# Side-chain swaps in an antibody Fv against a Moraxella isomerase

This site on 5-carboxymethyl-2-hydroxymuconate isomerase from Moraxella mixes acidic, basic and nonpolar side chains across helices and loops. A binder has to cover the nonpolar patches while compensating the polar groups for the water they lose.

Target sequence: MPQVIIELAPSVKASEQAVLTAVNQALDDSGVFRLSDIKSRLYRPEFCLVGDGTMPQGFVYVKVAIMAGRSDEIKANLAECVMTALKNLLSADNPDIQYGVEVVDLAGYLKG

Starting Fv: VH: QVQLQQSGAELVRPGTSVKISCKASGYEFEYHPIGWVKQRPGHGLEWIGDIIPFDDDINYNEKFKGKATLTADTSSSTAYMQLSSLTSEDSAVYFCATKYGLGAYWGQGTTLTVSS VL: DIQMTQSSSSFSVSLGDRTTITCKASEDINGFLAWFQQKPGNAPRLLISGASYLVTGVPSRFSGSGSGKDYTLSITSLQTEDVATYYCQQQLSDIRTFGGGTKLEIK

A model of the two together, with the target as the first chain:
Amino acid sequence: MPQVIIELAPSVKASEQAVLTAVNQALDDSGVFRLSDIKSRLYRPEFCLVGDGTMPQGFVYVKVAIMAGRSDEIKANLAECVMTALKNLLSADNPDIQYGVEVVDLAGYLKG
Amino acid sequence: QVQLQQSGAELVRPGTSVKISCKASGYEFEYHPIGWVKQRPGHGLEWIGDIIPFDDDINYNEKFKGKATLTADTSSSTAYMQLSSLTSEDSAVYFCATKYGLGAYWGQGTTLTVSS
Amino acid sequence: DIQMTQSSSSFSVSLGDRTTITCKASEDINGFLAWFQQKPGNAPRLLISGASYLVTGVPSRFSGSGSGKDYTLSITSLQTEDVATYYCQQQLSDIRTFGGGTKLEIK
């Protein structure tokens, strides 16, 4: 039921599978989902631009869309879990990248 | 400060049942699975099953179906495991455990001795 | 069920040495592996999640690696407080399974 989109700038040094695993593990460790319900995908955009190009160009962005009804406290904890896992995985090889994590409610969601 | 506090040691006769409790504090109890683990001397750790208190979503290790019954009481933030038809093979330390904030938290363990 | 095998049940190591503990899954678990430490009389303690993520508060001399079916826990500069039994657990399946454990002893 969580739908997870990961966008990883081309310059970020990482295994795509390692990033997917780290994010899913963090969401599982948060304790509010079963691992089997987490659906994650990772994209590396062919072209990216941060600002005017003169600043560091690496970034990772994760959007976690969940069923409505969870408290703001739970959503904040989910974002913190994912943020921590990303920094632990990526920071040593990527000292200058920026991190964004967003937790949102699914709107008009139907599953089959 | 997530804490899991288990009920005390049990000494019971074969063929009876026992119910072990695990009282949780420091987090939103109903949204986090509580898992149960068996440890016999010399046999390592065996995962029994877990329960999500919010909707009573339970997974059992097939080995423990019919042996263990998992329940939860959200009003008291307490999870329970009942073990039935006890034999000497059920003598073990039993742990409850949960996940929160990229961590894992375990109860102190409950020693069960099944003795004739 | 996904079976987890730790081929060594125990071995002795010297203080200050590097050691590795191995764990093999019966099928690919895609890095969904945890390592636990257990000292006598205590509950297990999580050391590593996601095969390589070091949990906050765990000493940096611990590290994890591996992929597919094959995983390792490494301890550099072994300390006396590292004497314990170490278990892997696969976390891919909703039906969790542990390895048989590996006990470290000091020579």

H: and L: mark the binder's heavy and light chains, and unprefixed residues belong to the target. Numbering is sequential along each chain. All structures and outcomes are computed, not measured, and may be mistaken.

## H:Gly101Leu

H:Gly101, in CDR-H3, only grazes Asp29, Ser30, Asn77 and Cys81. With leucine here, the binder is predicted to end up binding about as well as before, so the swap is dropped.

The leucine rests against Asn77 and makes a backbone hydrogen bond with Ser30. Contacts lost elsewhere, at Ala26 and Gln25, may cancel that gain.

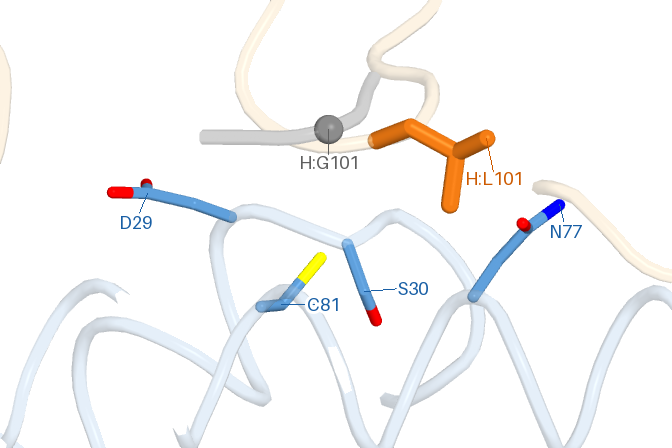
H:Gly101Leu beside Asp29, Ser30, Asn77 and Cys81, with the old residue gray, the new one orange and the target blue. Each close-up shows one of several predicted models, with close polar atoms joined by dashes; the description keeps to bonds found in a majority of the models.

## H:Tyr31Arg

H:Tyr31, in CDR-H1, lies against Ile74. With arginine in place, the binder is predicted to match the starting design, and tyrosine stays.

The arginine gives up Ile74 and sits near the like-charged Arg70. New packing between H:His32 and Val32 may compensate.

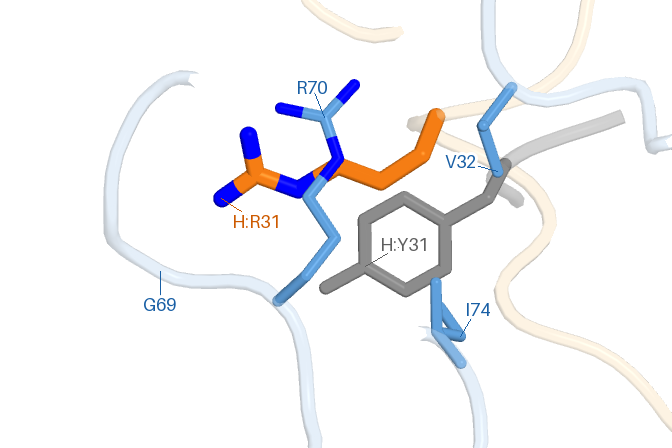
H:Tyr31Arg with Val32, Gly69, Arg70 and Ile74.

## L:Asp94Leu

L:Asp94, in CDR-L3, hydrogen-bonds to Ser36. With leucine, predicted affinity falls, and the swap is discarded.

The variant cannot be placed reliably on the target. Leucine's side chain cannot accept a hydrogen bond, so losing the Ser36 link is a plausible cause.

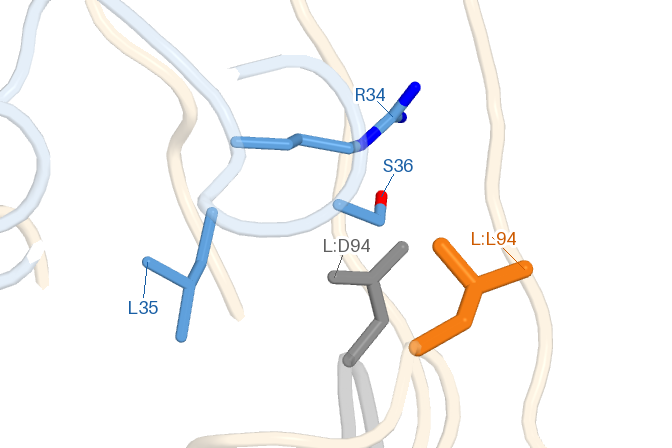
L:Asp94Leu with Arg34, Leu35 and Ser36.

## H:Lys99Trp, L:Gly31Tyr and L:Phe32Val

H:Lys99, in CDR-H3, forms salt bridges with Asp28 and Asp29. In CDR-L1, L:Gly31 brushes Thr21, while L:Phe32 covers Thr21, Asn24 and Leu35. This combination is predicted to bind the target more loosely and is not kept.

Its binding geometry is uncertain. Removing a charge beside two aspartates, shrinking an aromatic contact or crowding a glycine site could each be responsible.

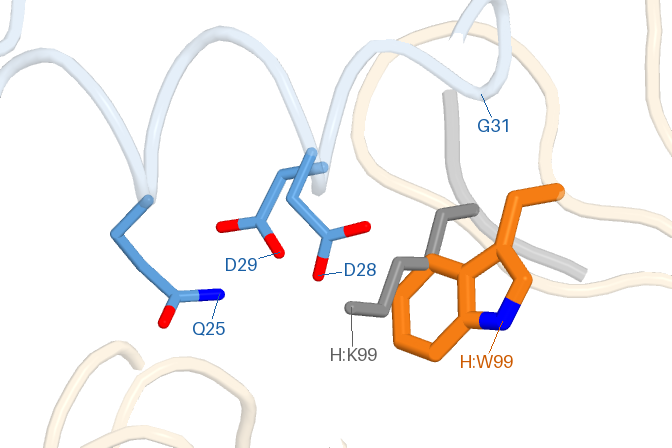
H:Lys99Trp with Gln25, Asp28, Asp29 and Gly31.

## H:Leu102Lys

H:Leu102, in CDR-H3, nestles among the helical residues Ala26, Asp29, Cys81 and Thr84. By the model's reckoning, the lysine variant is as good a binder as the starting design, which is retained.

Lysine only skims Asp29 and Thr84, and some light-chain contacts with Gln25 and Asp29 disappear. New CDR-H1 packing against Gly69 and Val32 may offset this.

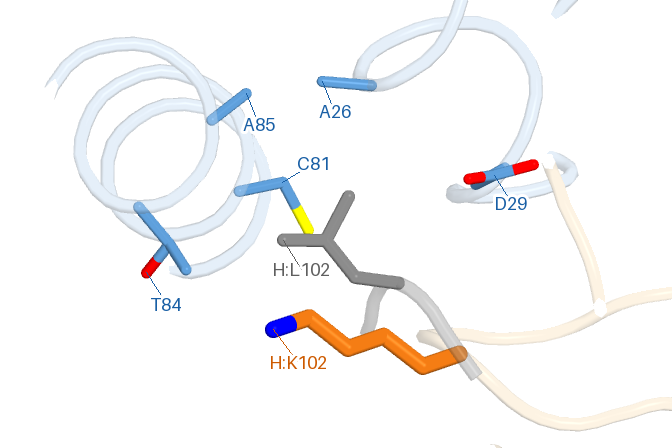
H:Leu102Lys with Ala26, Asp29, Cys81 and Thr84.

## H:Asp57Gln and H:Ile58Val

In CDR-H2, H:Asp57 holds Arg34 through a salt bridge and a backbone hydrogen bond, while H:Ile58 hardly reaches it. Under these swaps, predicted binding is worse, and neither is kept.

No dependable structure emerges. Neutralizing a partner of Arg34 is the likelier cause, although the swaps are not tested separately.

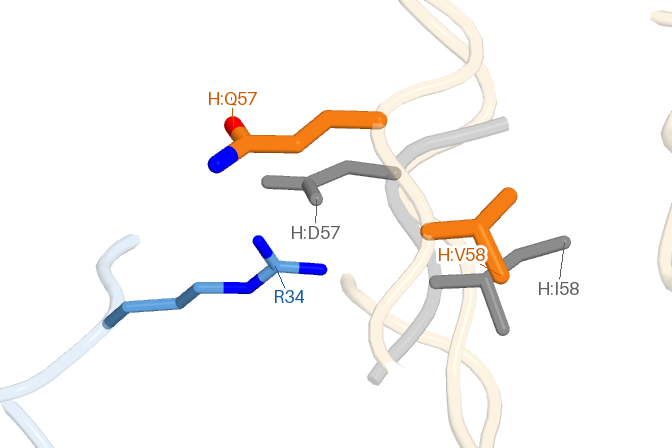
H:Asp57Gln and H:Ile58Val beside Arg34.

## H:Pro33Ile

H:Pro33, in CDR-H1, sits against Gly31 in a target loop. With isoleucine here, the binder ends up binding far better in the prediction and becomes the best design so far.

H:Ile33 makes a backbone-to-backbone hydrogen bond with Gly31 and leans on Arg34. H:His32 gains contact with Val32, and H:Lys99 bonds to the Asp28 backbone. Proline lacks a backbone NH, so supplying one, along with a branched nonpolar side chain, probably helps the two loops fit together.

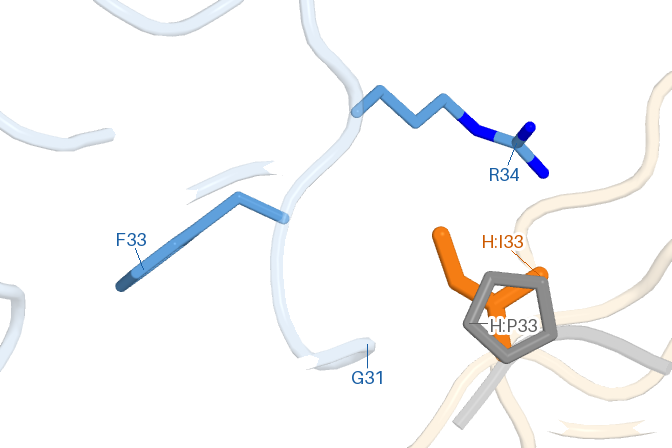
H:Pro33Ile with Gly31, Phe33 and Arg34.

## H:Ile33Leu and H:Asp50Gly

H:Ile33 contacts Gly31 and Arg34, and H:Asp50, in CDR-H2, forms a salt bridge with Arg34. With both swaps in place, the binder is predicted to fall far short of the best design so far, so both are dropped.

Leucine keeps the Gly31 bond, but Arg34 loses the salt bridge and its packing with positions H:33 and H:59. Dismantling the arginine's surroundings probably explains the drop, though each swap's share is unknown.

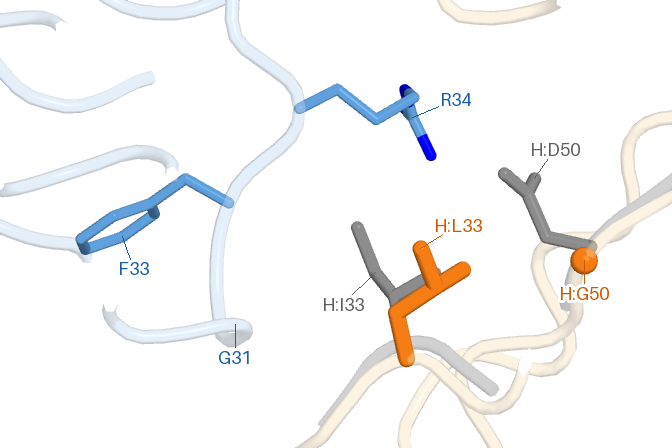
H:Ile33Leu and H:Asp50Gly with Gly31, Phe33 and Arg34.

## H:Phe54Glu and H:Gly101Leu

H:Phe54, in CDR-H2, has no lasting target contact, and H:Gly101 still only grazes the surface. With this pair, predicted affinity rises, and both swaps carry forward.

H:Glu54 just reaches Arg70, while H:Leu101 lies against Asn77 and Glu80. Its neighbors gain hydrogen bonds, H:Tyr100 with Glu73 and Asn77, and H:Leu102 with the Asp29 backbone. A better-seated CDR-H3 may be the reason. However, H:Gly101Leu alone makes no clear difference to the starting design, so any benefit may depend on H:Ile33 or H:Glu54.

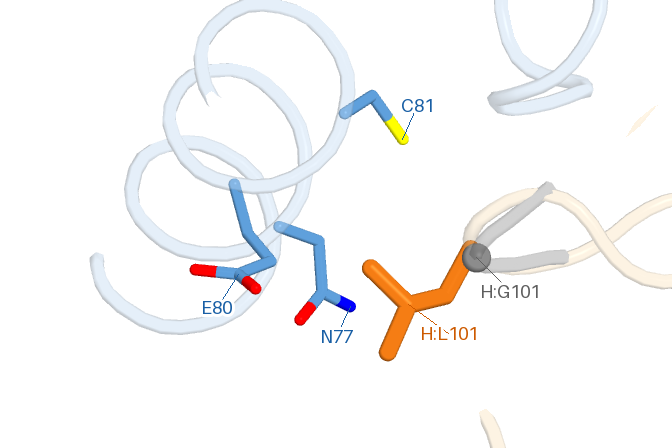
H:Gly101Leu with Asn77, Glu80 and Cys81.

## H:Ile52Glu

H:Ile52, in CDR-H2, presses against Arg34. The glutamate variant is expected to bind much like the best design so far, and isoleucine stays.

Glutamate makes only glancing contact with Arg34, without a salt bridge. General charge attraction may make up for the lost packing.

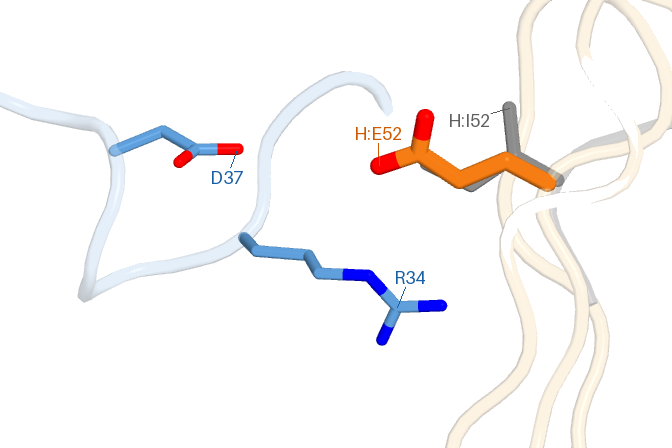
H:Ile52Glu with Arg34 and Asp37.

## H:Tyr31Trp, H:Asp57Ser and H:Leu102Tyr

H:Tyr31 now bonds to the Gly69 backbone and covers Arg70 and Ile74. H:Asp57 pairs with Arg34, and H:Leu102 contacts Asp29, Cys81 and Thr84. By the model's reckoning, this variant is a weaker binder than the best design so far, and it is set aside.

Tryptophan keeps the packing but loses the hydrogen bond, and serine keeps the backbone bond but loses the salt bridge. H:Tyr102 trades its Asp29 contacts for hydrogen bonds to Glu80 and Thr84. The missing charge at H:57 is again a suspect, but it is not isolated.

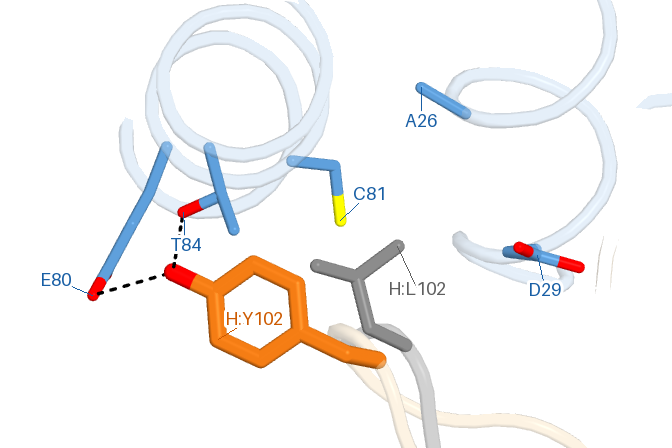
H:Leu102Tyr with Asp29, Glu80, Cys81 and Thr84.

## H:Glu54Tyr

H:Glu54 lies at the fringe of the interface, near Arg70. Under this swap, predicted binding is essentially unaffected, and glutamate stays.

Tyrosine touches Arg70 just as lightly, which suggests that this position does not need a negative charge.

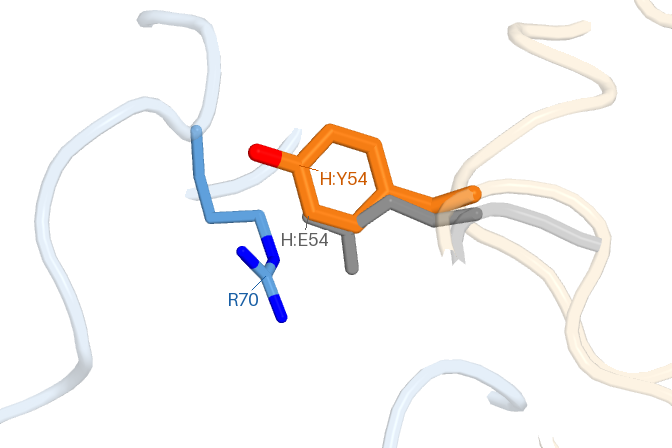
H:Glu54Tyr beside Arg70.

## L:Ser49Leu

The framework residue L:Ser49 hydrogen-bonds to Asp29. As for leucine here, the modelled binder ends up binding about as well as before, so serine is retained.

Leucine replaces the bond with packing against Asp29. Elsewhere, contacts form with Ile74, Gln25 and Thr84 while one with Asn24 is lost, apparently an even trade.

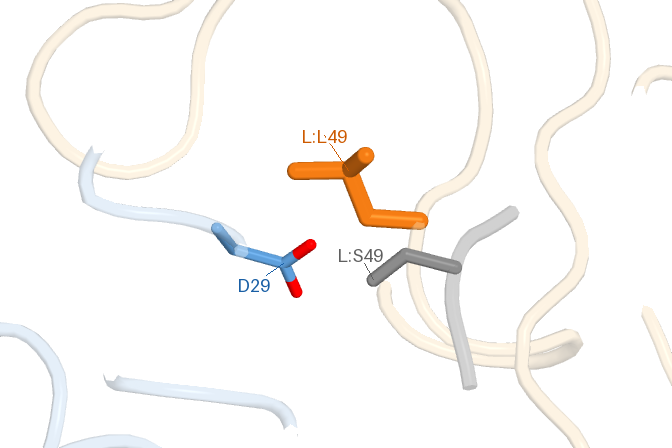
L:Ser49Leu beside Asp29.

## H:Ala104Ser, L:Asn30Ile and L:Leu92Ser

H:Ala104, in CDR-H3, makes no consistent target contact. L:Asn30, in CDR-L1, now only brushes Thr21, and L:Leu92, in CDR-L3, skims Leu35. With these swaps in place, the binder is predicted to outperform the best design so far, and all three carry forward.

The L:Ile30 backbone hydrogen-bonds to Thr21, while neither serine adds a contact. H:Leu102 regains Ala26, and L:Tyr53 settles against Thr84. Subtle loop repositioning may be responsible, but the contacts do not single out one swap.

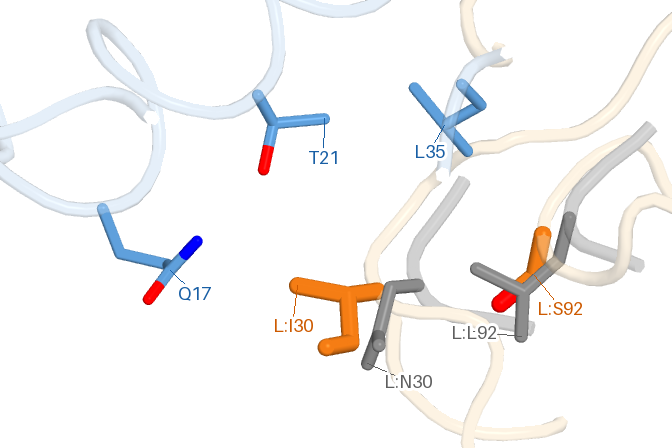
L:Asn30Ile and L:Leu92Ser with Gln17, Thr21 and Leu35.

## H:Ile52Glu, H:Asp56Ala and L:Tyr53Leu

In CDR-H2, H:Ile52 rests on Arg34, and H:Asp56 has no stable target partner. L:Tyr53, in CDR-L2, covers Thr84 and Asn88. With these swaps, computed affinity stays about where it was, and none is kept.

This time H:Glu52 forms a salt bridge with Arg34, but it also approaches the like-charged Asp37. L:Leu53 keeps only Asn88. Repulsion and lost packing may cancel the new bridge.

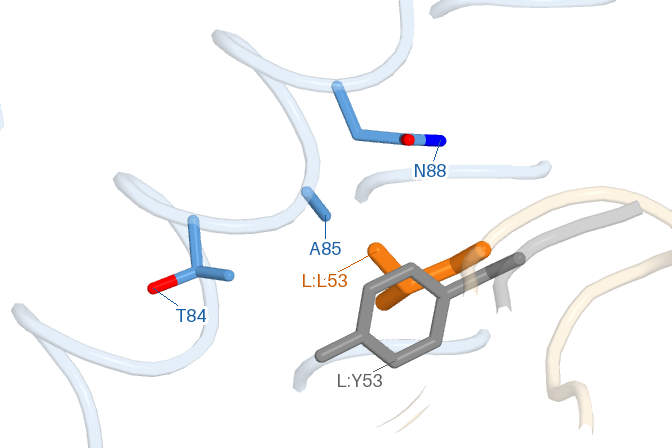
L:Tyr53Leu with Thr84, Ala85 and Asn88.

## The resulting design

The overall best design carries H:Pro33Ile, H:Phe54Glu, H:Gly101Leu, H:Ala104Ser, L:Asn30Ile and L:Leu92Ser. It is predicted to bind far better than the start, with a confidently modelled interface.

Final Fv: VH: QVQLQQSGAELVRPGTSVKISCKASGYEFEYHIIGWVKQRPGHGLEWIGDIIPEDDDINYNEKFKGKATLTADTSSSTAYMQLSSLTSEDSAVYFCATKYLLGSYWGQGTTLTVSS VL: DIQMTQSSSSFSVSLGDRTTITCKASEDIIGFLAWFQQKPGNAPRLLISGASYLVTGVPSRFSGSGSGKDYTLSITSLQTEDVATYYCQQQSSDIRTFGGGTKLEIK

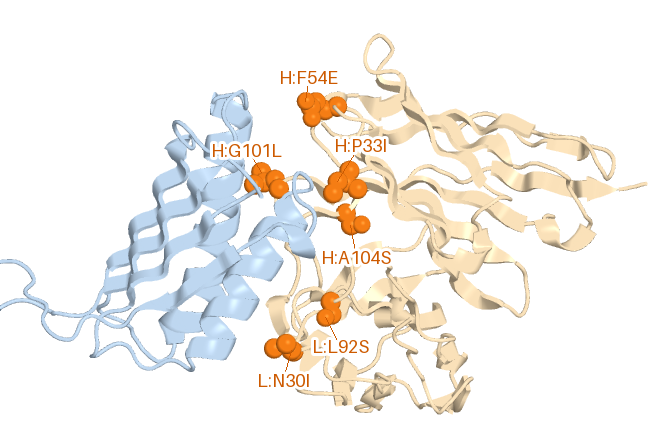
The final complex, with the target pale blue, the binder pale orange and side chains that differ from the start as orange spheres.

## What the predictions favor

The predictions favor enclosing Arg34 with acidic side chains at H:50 and H:57 and nonpolar packing at H:33. Isoleucine at H:33, whose backbone also bonds to Gly31, is the only swap that improves predicted binding by itself.

Along the helices, the favored design meets Asp28 and Asp29 with the basic H:Lys99, supported at Asp28 by L:Arg96. It uses aromatic packing at L:32, leucines at H:101 and H:102, and hydrogen bonds from H:Tyr100 to Glu73 and Asn77 and from L:Asp94 to Ser36. Positions H:31, H:52, H:54, H:102 and L:49 each tolerate the single swap tried there.

The predictions argue against proline at H:33 and leucine at L:94. They also discourage removing the charges at H:50, H:57 or H:99, or the ring at L:32, although that evidence comes only from combined swaps.